Designing a minibinder for a MoaD/ThiS family protein

The target is a MoaD/ThiS family protein from a Candidatus Bathyarchaeota archaeon.

Target sequence: MEIKVRYFTTLRELAQCVEEEFKLEDDICLEDLIEIIVSKYGDEARRYLYTDENQRIIDPSVRFLINGKDSKVIQGLKTKLKDGDTIAIIPPIGGG

Starting binder sequence: SEMEPIYEGIDKVFDDQEKVHRMKKNGHSKKEIRKLLKEIIKLNEEVQKLLEEHSGDVLTDLKQLLQIMEKILKELLKEMD

Structure prediction before any mutation:
């Protein structure tokens, strides 16, 4: 299946693109896609998307929209992806 | 696509918010920071207006996001008094 990922701010700079296509196997979920992205862009993407030093918990302040709908109101990180889905990774709101 | 102008607006709002934080760190004047914050608030309102032209569940989730951003920007503006 083909998935598009839309990047904003820091992730856009790390990926050096606004939008990227991924060709993926069927039956993968949002969590799998996030790990693929982190594996591609390295430790800076990991620090951005995860909350702890062991990097086991995806930051709940980062929003993942699937076709514009917040994944948390679907099945969260376990939401299965479909061919043609667009995933927008929305940065945390607010600053330090 | 029809969502593209909305996503472009969101991207600009977040970029400019990060610029505000850099300006505060670098000691820019409160007057300069207030001016940028007012511009970001106006842009955020324009993106909310674009969202109102769309229907369905997408509108609700993104609308909440932009309302939270609006609240935070207005609080930052108050801090610059």
């Amino acid at each position: 299946m083909e998935i598009k990922v839309r990047y904003f701010t820091t992730l856009r700079e790390l990926a050096q693109c606004v939008e990227e296509e991924f060709k993926l196997e069927d039956d993968i979920c949002l969590e799998d896609l996030i790990e693929i992205i982190v594996s591609k862009y390295g430790d800076e993407a990991r620090r951005y998307l995860y909350t702890d030093e062991n990097q086991r918990i995806i930051d709940p302040s980062v929003r993942f929209l699937i076709n514009g709908k917040d994944s948390k109101v679907i099945q969260g990180l376990k939401t299965k992806l479909k061919d043609g889905d667009t995933i927008a990774i929305i940065p945390p709101i607010g600053g330090g | 696509s029809e969502m593209e102008p909305i996503y472009e607006g969101i991207d600009k709002v977040f970029d400019d918010q990060e610029k505000v934080h850099r300006m505060k760190k670098n000691g820019h004047s409160k007057k300069e920071i207030r001016k940028l914050l007012k511009e970001i608030i106006k842009l955020n309102e324009e993106v909310q207006k674009l969202l109102e032209e769309h229907s369905g569940d997408v509108l609700t989730d993104l609308k909440q996001l932009l309302q939270i951003m609006e609240k935070i920007l207005k609080e930052l503006l108050k801090e610059m008094d």

All structures and all changes in binding described here are computed predictions, and none has been checked by experiment.

1. The first design combines Y7M and D15Q in the binder's helix 1, and it ranks worse than the starting sequence. Binder Tyr7 originally rests against target Arg6, Phe8 and Ala88, while binder Asp15 forms a salt bridge with target Arg12. With the ring and the charge both gone, the model finds no reliable placement for the binder. Either loss could be responsible, and the start remains the parent sequence.

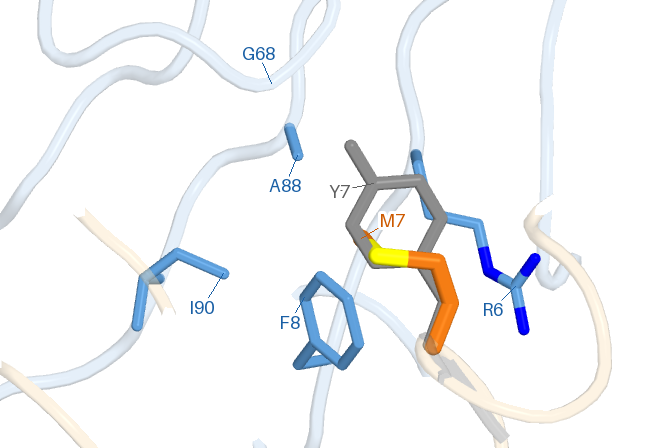
Y7M overlaid on the parent pose, with the old side chain in gray, the new one in orange and target residues, including Arg6, Phe8 and Ala88, in blue. Here and below, any dashes link polar atoms that lie close in one sampled model; the discussion ignores those that don't recur across predictions.

2. F14T, on its own, is predicted to be harmful. Binder Phe14 reaches from helix 1 to target Thr9, Ile90, Pro91 and Ile93, a largely nonpolar patch. Threonine is probably too small and polar to cover that surface, and the binding pose becomes uncertain.

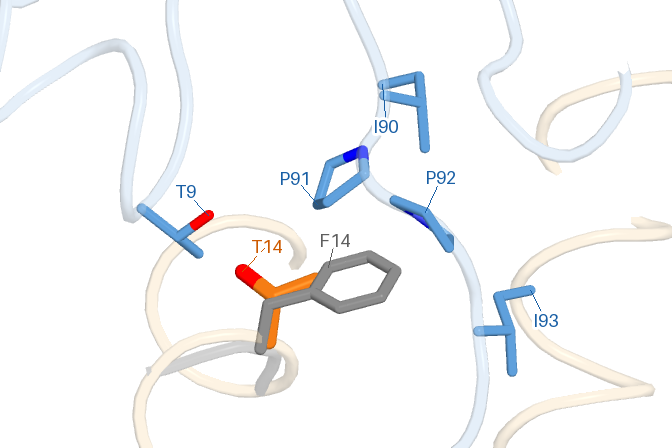
F14T overlaid on the parent pose, beside target Thr9, Ile90, Pro91 and Ile93.

3. With D11Y and D57E, the design is less likely to bind, by the model. Binder Asp11 touches target Phe8, hydrogen bonds to the backbone of target Thr9 and pairs with target Arg12. A bulky, neutral tyrosine cannot reproduce that arrangement, and no dependable pose emerges. Binder Asp57, in helix 3, has no consistent contact, so D11Y is the likelier cause, though the pair does not isolate it.

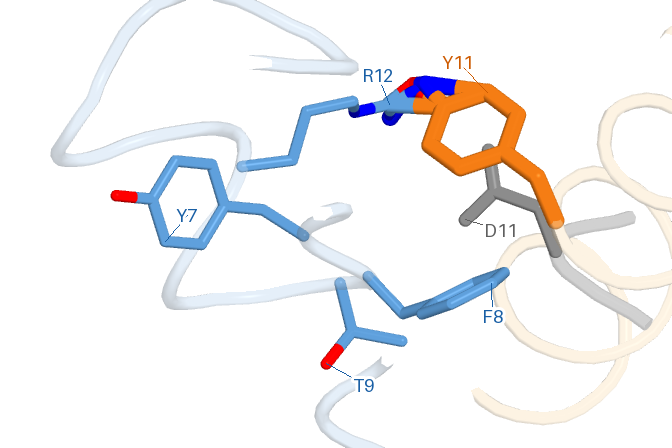
D11Y with target Tyr7, Phe8, Thr9 and Arg12.

4. Y7Q together with E18H ranks worse. Glutamine replaces the binder ring that lies against target Arg6, Phe8 and Ala88, and histidine replaces a glutamate that touches target Thr9 from farther along helix 1. The resulting complex is too uncertain to show new contacts or to reveal which substitution matters more.

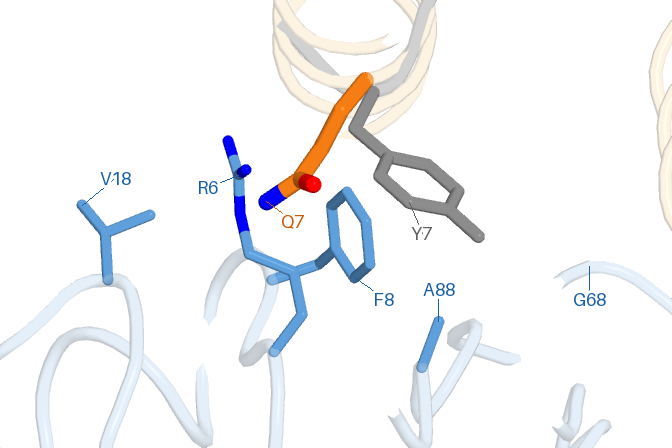
Y7Q overlaid on the parent pose, near target Arg6, Phe8 and Ala88.

5. The pair H21T and L62N is predicted to be harmful. Binder His21 has no lasting contact in the parent sequence, whereas binder Leu62, in helix 3, meets Leu65 on a target strand. Trading that leucine for a polar amide may remove a useful hydrophobic contact, but the variant has no trustworthy pose, and H21T could contribute too.

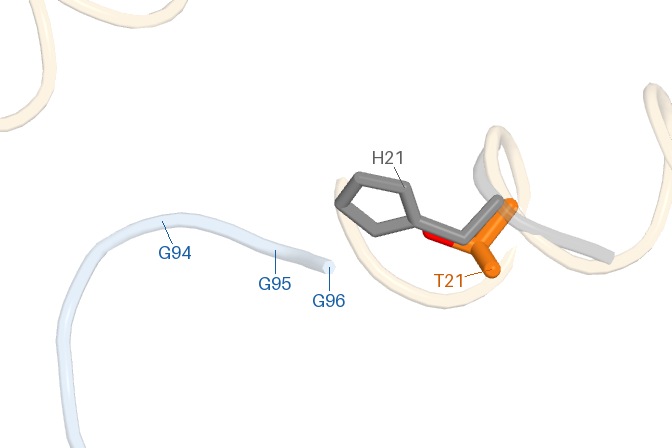
H21T overlaid on the parent pose, near target Gly94, Gly95 and Gly96.

6. The design with Y7F and D11Q ranks worse. Both changes look mild: binder position 7 keeps its ring and loses a hydroxyl, and position 11 stays polar. Glutamine, however, lacks the charge for a salt bridge with target Arg12. That is one plausible reason the model cannot settle on a pose, although the hydroxyl may also matter.

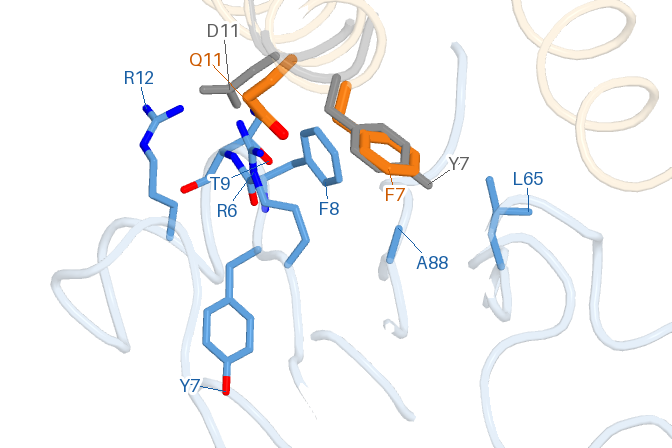
Y7F and D11Q overlaid on the parent pose, with target Arg6, Phe8, Thr9 and Arg12.

7. Combining Y7L with F14E makes binding less likely in the model. Helix 1 loses two aromatic contacts at once, and no clear docking position remains. In the parent pose, the new glutamate would bring a charge up to target Ile90, Pro91 and Ile93, which is probably costly, but its effect cannot be separated from that of Y7L.

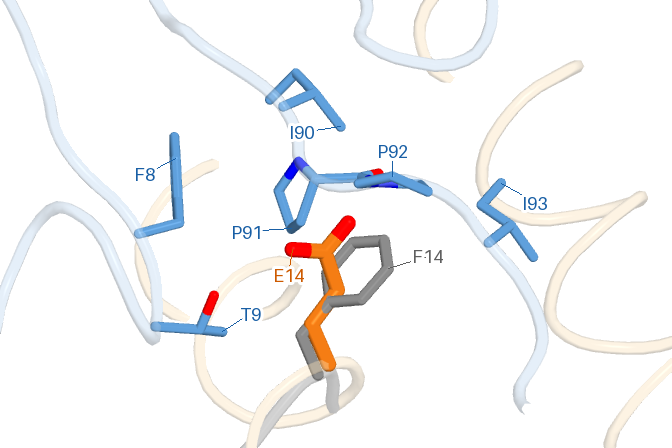
F14E overlaid on the parent pose, facing target Ile90, Pro91 and Ile93.

8. D11I alone ranks worse, and the binder's placement again becomes unreliable. Isoleucine could in principle lie against target Phe8, but its side chain can neither hydrogen bond to the target's Thr9 backbone nor pair with its Arg12. This single substitution suggests that the carboxylate of binder Asp11 matters, in keeping with the tyrosine and glutamine variants.

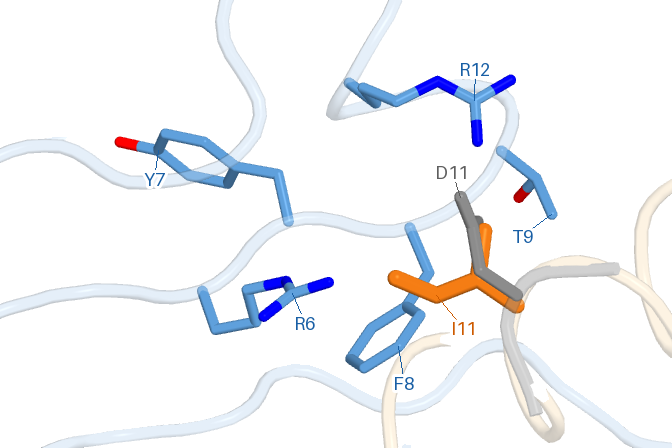
D11I overlaid on the parent pose, beside target Phe8, Thr9 and Arg12.

9. V58A and I72L, both in helix 3, are predicted to be harmless together, ranking about level with the parent sequence. Binder Val58 sits against target Gly68, while the shorter alanine only grazes target Gly68 and Lys69. At binder position 72, leucine shifts the contact from target Ile93 to Gly94. Both sites seem to tolerate modest nonpolar changes, but neither substitution is kept.

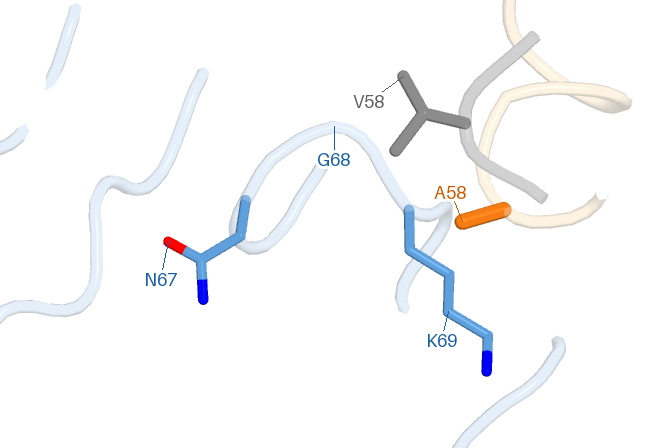
V58A next to target Asn67, Gly68 and Lys69.

10. E8F with F14I is predicted to be harmful. Binder Glu8 only brushes target Arg6, whereas binder Phe14 covers the patch around target Ile90 and Pro91. Isoleucine is hydrophobic too, but its branched shape may be a poor substitute for a flat ring. No convincing pose is found, and the change at position 8 may share the blame.

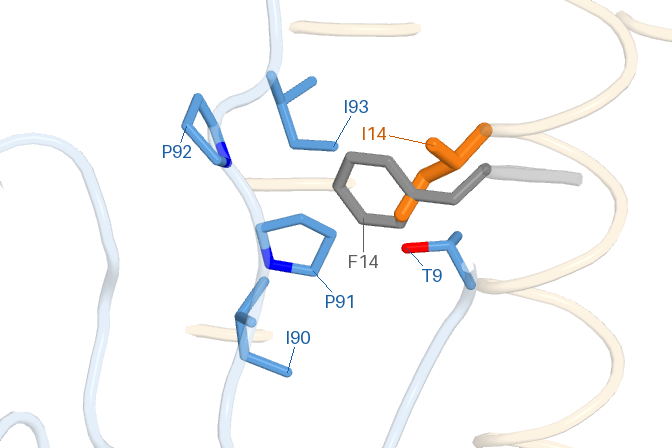
F14I with target Thr9, Ile90, Pro91 and Ile93.

11. The single substitution L62S ranks worse. It removes the leucine that helix 3 sets against target Leu65, and the model can no longer place the binder with confidence. Serine here and asparagine in design 5 are both polar, so this binder position appears to need a nonpolar side chain.

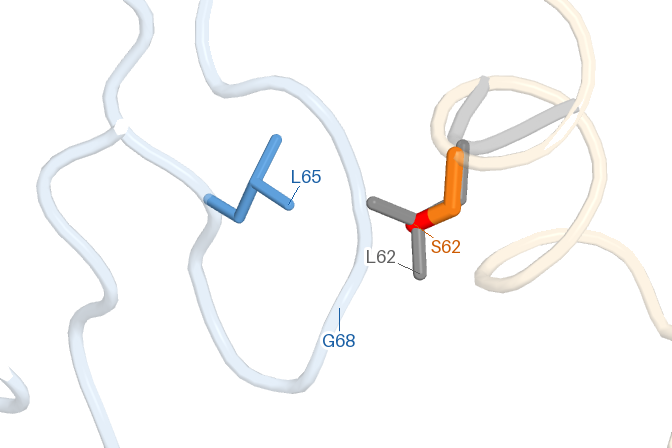
L62S overlaid on the parent pose, near target Leu65 and Gly68.

12. D57N leaves the ranking about unchanged. Neither aspartate nor asparagine holds a contact with the target, so the charge seems unimportant. Binder Val58 loses its contact with target Gly68 at no evident cost, which agrees with design 9. The starting binder is still the parent sequence.

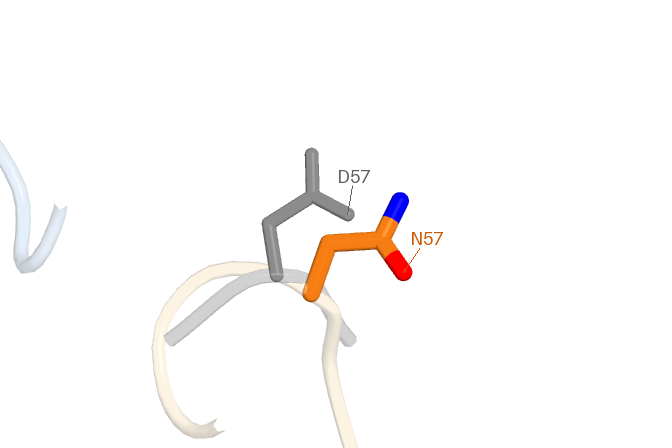
D57N with the old binder overlaid on the new pose and no target residue close enough to draw.

13. Y7W and K71R together are predicted to be helpful, and both enter the parent sequence. Binder Trp7 meets the same target residues as tyrosine did, Arg6, Phe8 and Ala88, and its larger ring may cover them more fully. Binder position 71 makes no stable contact before or after, which points toward the tryptophan without proving it. Elsewhere, binder Asp61 gains a contact with target Lys69, while binder Phe14 and Leu65 lose theirs with target Thr9 and Arg63, respectively.

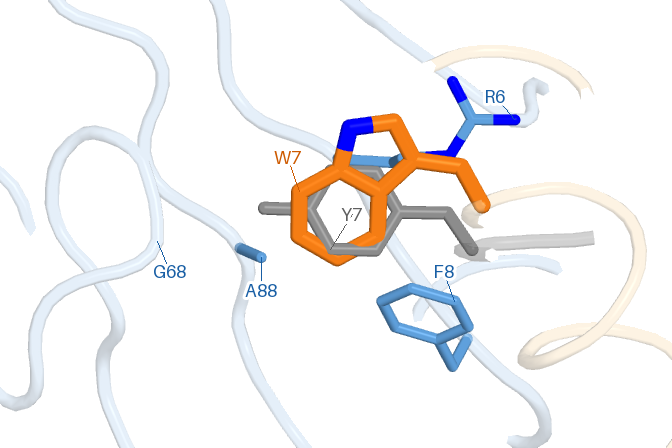
Y7W with target Arg6, Phe8, Gly68 and Ala88.

14. N44A ranks worse than this new parent sequence. The position lies in the binder's helix 2, and neither side chain engages the target steadily, yet binder Ile68 loses its contact with target Ile93. A shift among the helices is possible, but the contacts do not establish a cause.

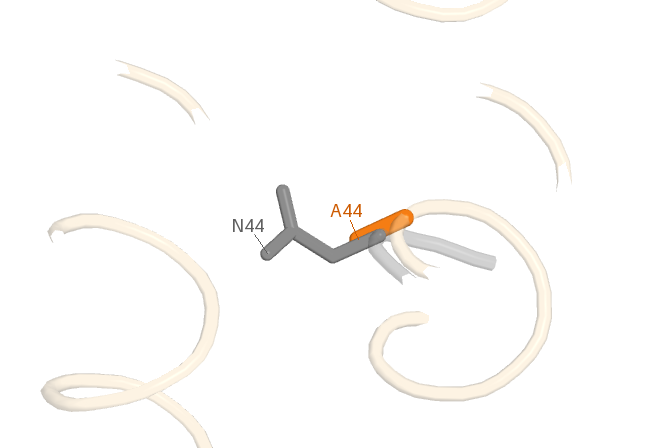
N44A, with no target residue near enough to be shown.

15. F14L is predicted to be harmless, with no real gain. Binder Phe14 touches target Ile90, Pro91 and Ile93, whereas leucine touches target Phe8 and Pro91. Binder Leu65 also recovers its contact with target Arg63. The new packing may offset what is lost, and the parent sequence keeps phenylalanine.

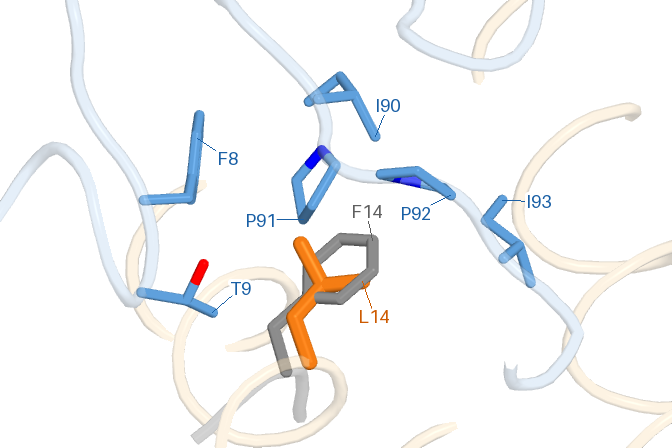
F14L among target Phe8, Ile90, Pro91 and Ile93.

16. The design carrying F14I and D61W ranks far worse and has no credible pose. Binder Asp61 lies against the target loop at Lys69 and Asp70 and hydrogen bonds to the backbone of the latter. Tryptophan would probably break that bond and crowd the loop, while isoleucine removes the ring at binder position 14. Disturbing both contact helices at once may explain the size of the drop.

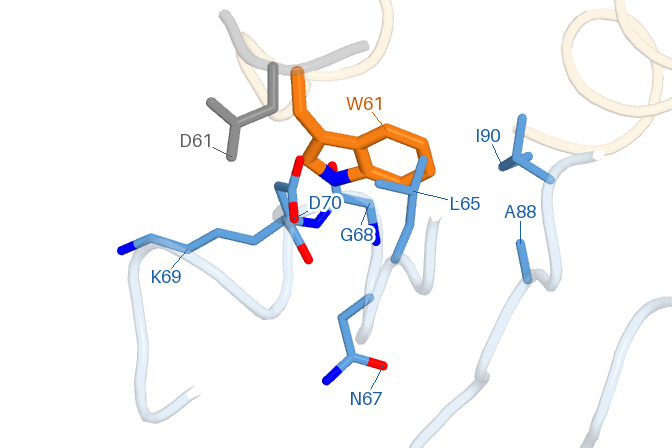
D61W overlaid on the parent pose, near target Leu65, Gly68, Lys69 and Asp70.

17. D15R makes the design more likely to bind, by the model, and is carried forward. Binder position 15 gives up its salt bridge with target Arg12 and lies against target Thr9 instead. Meanwhile, binder Glu8 gains salt bridges with target Arg6 and Arg12, and binder Asp11 regains the hydrogen bond to the target's Thr9 backbone seen at the start. The benefit may come from this rearranged network, which suggests judging a charge change by its neighbors' contacts as well as its own.

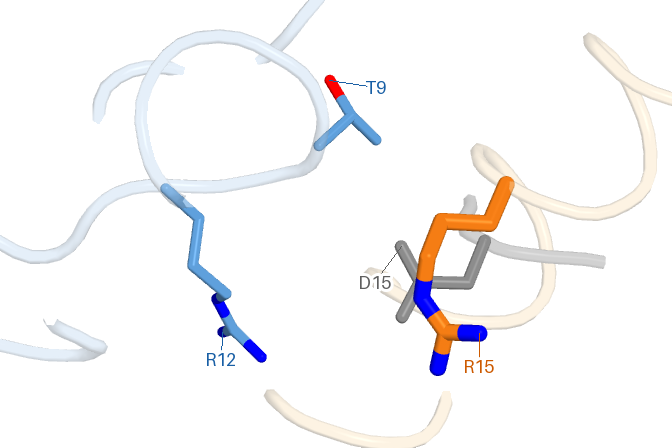
D15R beside target Thr9 and Arg12.

18. F14L, now in the parent sequence containing Arg15, is predicted to be harmful. Leucine touches target Phe8, Thr9 and Pro91 but gives up target Ile90 and Ile93. Binder Gln17 also loses target Gly94, binder Ile68 loses target Ile93, and binder Arg15 ends up near the like charge of target Arg12. These knock-on changes may explain why a substitution tolerated in design 15 is costly here, and Phe14 stays.

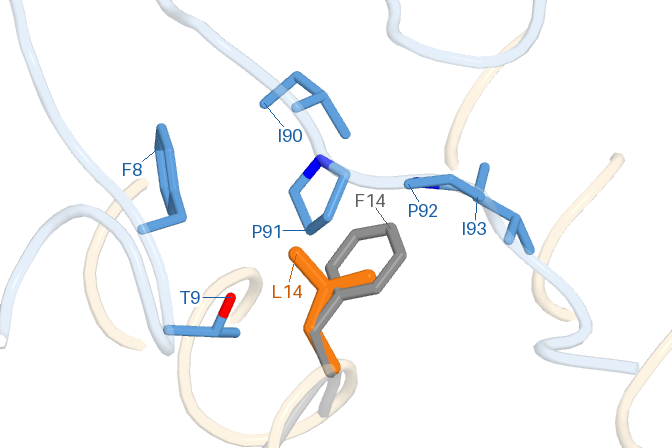
F14L with target Phe8, Thr9, Ile90, Pro91 and Ile93.

19. L65I and I68Q, in the binder's helix 3, rank better together and are both kept. Binder Leu65 touches target Ile90 and Ile93, while its replacement meets target Arg63, Leu65 and Ile90. Binder Gln68 retains the old contact with target Ile93 and adds a hydrogen bond to target Arg63, although binder Asp61 loses touch with target Lys69. Glutamine seems suited to a site bordered by both nonpolar and charged groups, but either substitution could account for the gain.

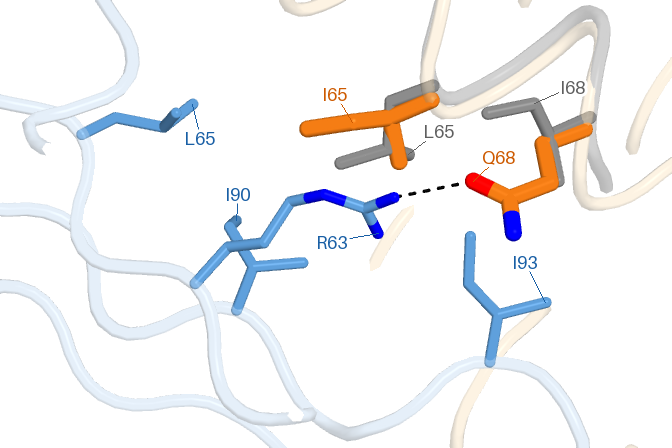
L65I and I68Q with target Arg63, Leu65, Ile90 and Ile93.

Design 19 is the best overall. It carries Y7W, D15R, L65I, I68Q and K71R, ranks far better than the starting binder, and has a confidently predicted interface.

Final binder sequence: SEMEPIWEGIDKVFRDQEKVHRMKKNGHSKKEIRKLLKEIIKLNEEVQKLLEEHSGDVLTDLKQILQQMERILKELLKEMD

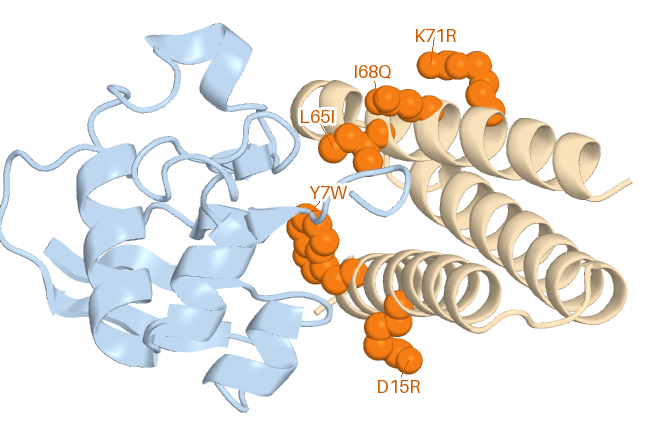
The whole final complex, with the target in pale blue, the binder in pale orange and the side chains that differ from the start as orange spheres.

For this target, the predictions favor two aromatic side chains on the binder's helix 1 with an acid between them. Trp7 covers target Arg6, Phe8 and Ala88, Phe14 covers the target stretch from Ile90 to Ile93, and Asp11 engages the target's Thr9 backbone and Arg12. Binder Glu4 and Glu8 supply further salt bridges to the target's arginines, while binder position 15 does better with arginine than with aspartate. Farther along, binder Gln17 hydrogen bonds to the target backbone at Pro92 and Gly94, and binder Glu18 to target Thr9.

On helix 3, the predictions favor nonpolar side chains at binder positions 62 and 65, toward the target's strands, with binder Met69 and Ile72 against target Ile93. Polar residues fit where they have a partner: binder Asp61 at the backbone of target Asp70, and binder Gln68 at target Arg63. The binder changes to avoid, on the evidence of single substitutions, are replacing the acid at 11, putting a small polar residue at 14 or 62, using leucine at 14 alongside Arg15, and trimming Asn44 to alanine. Nonaromatic residues at 7 and a bulky ring at 61 also look unfavorable, though they appear only in combination with other changes.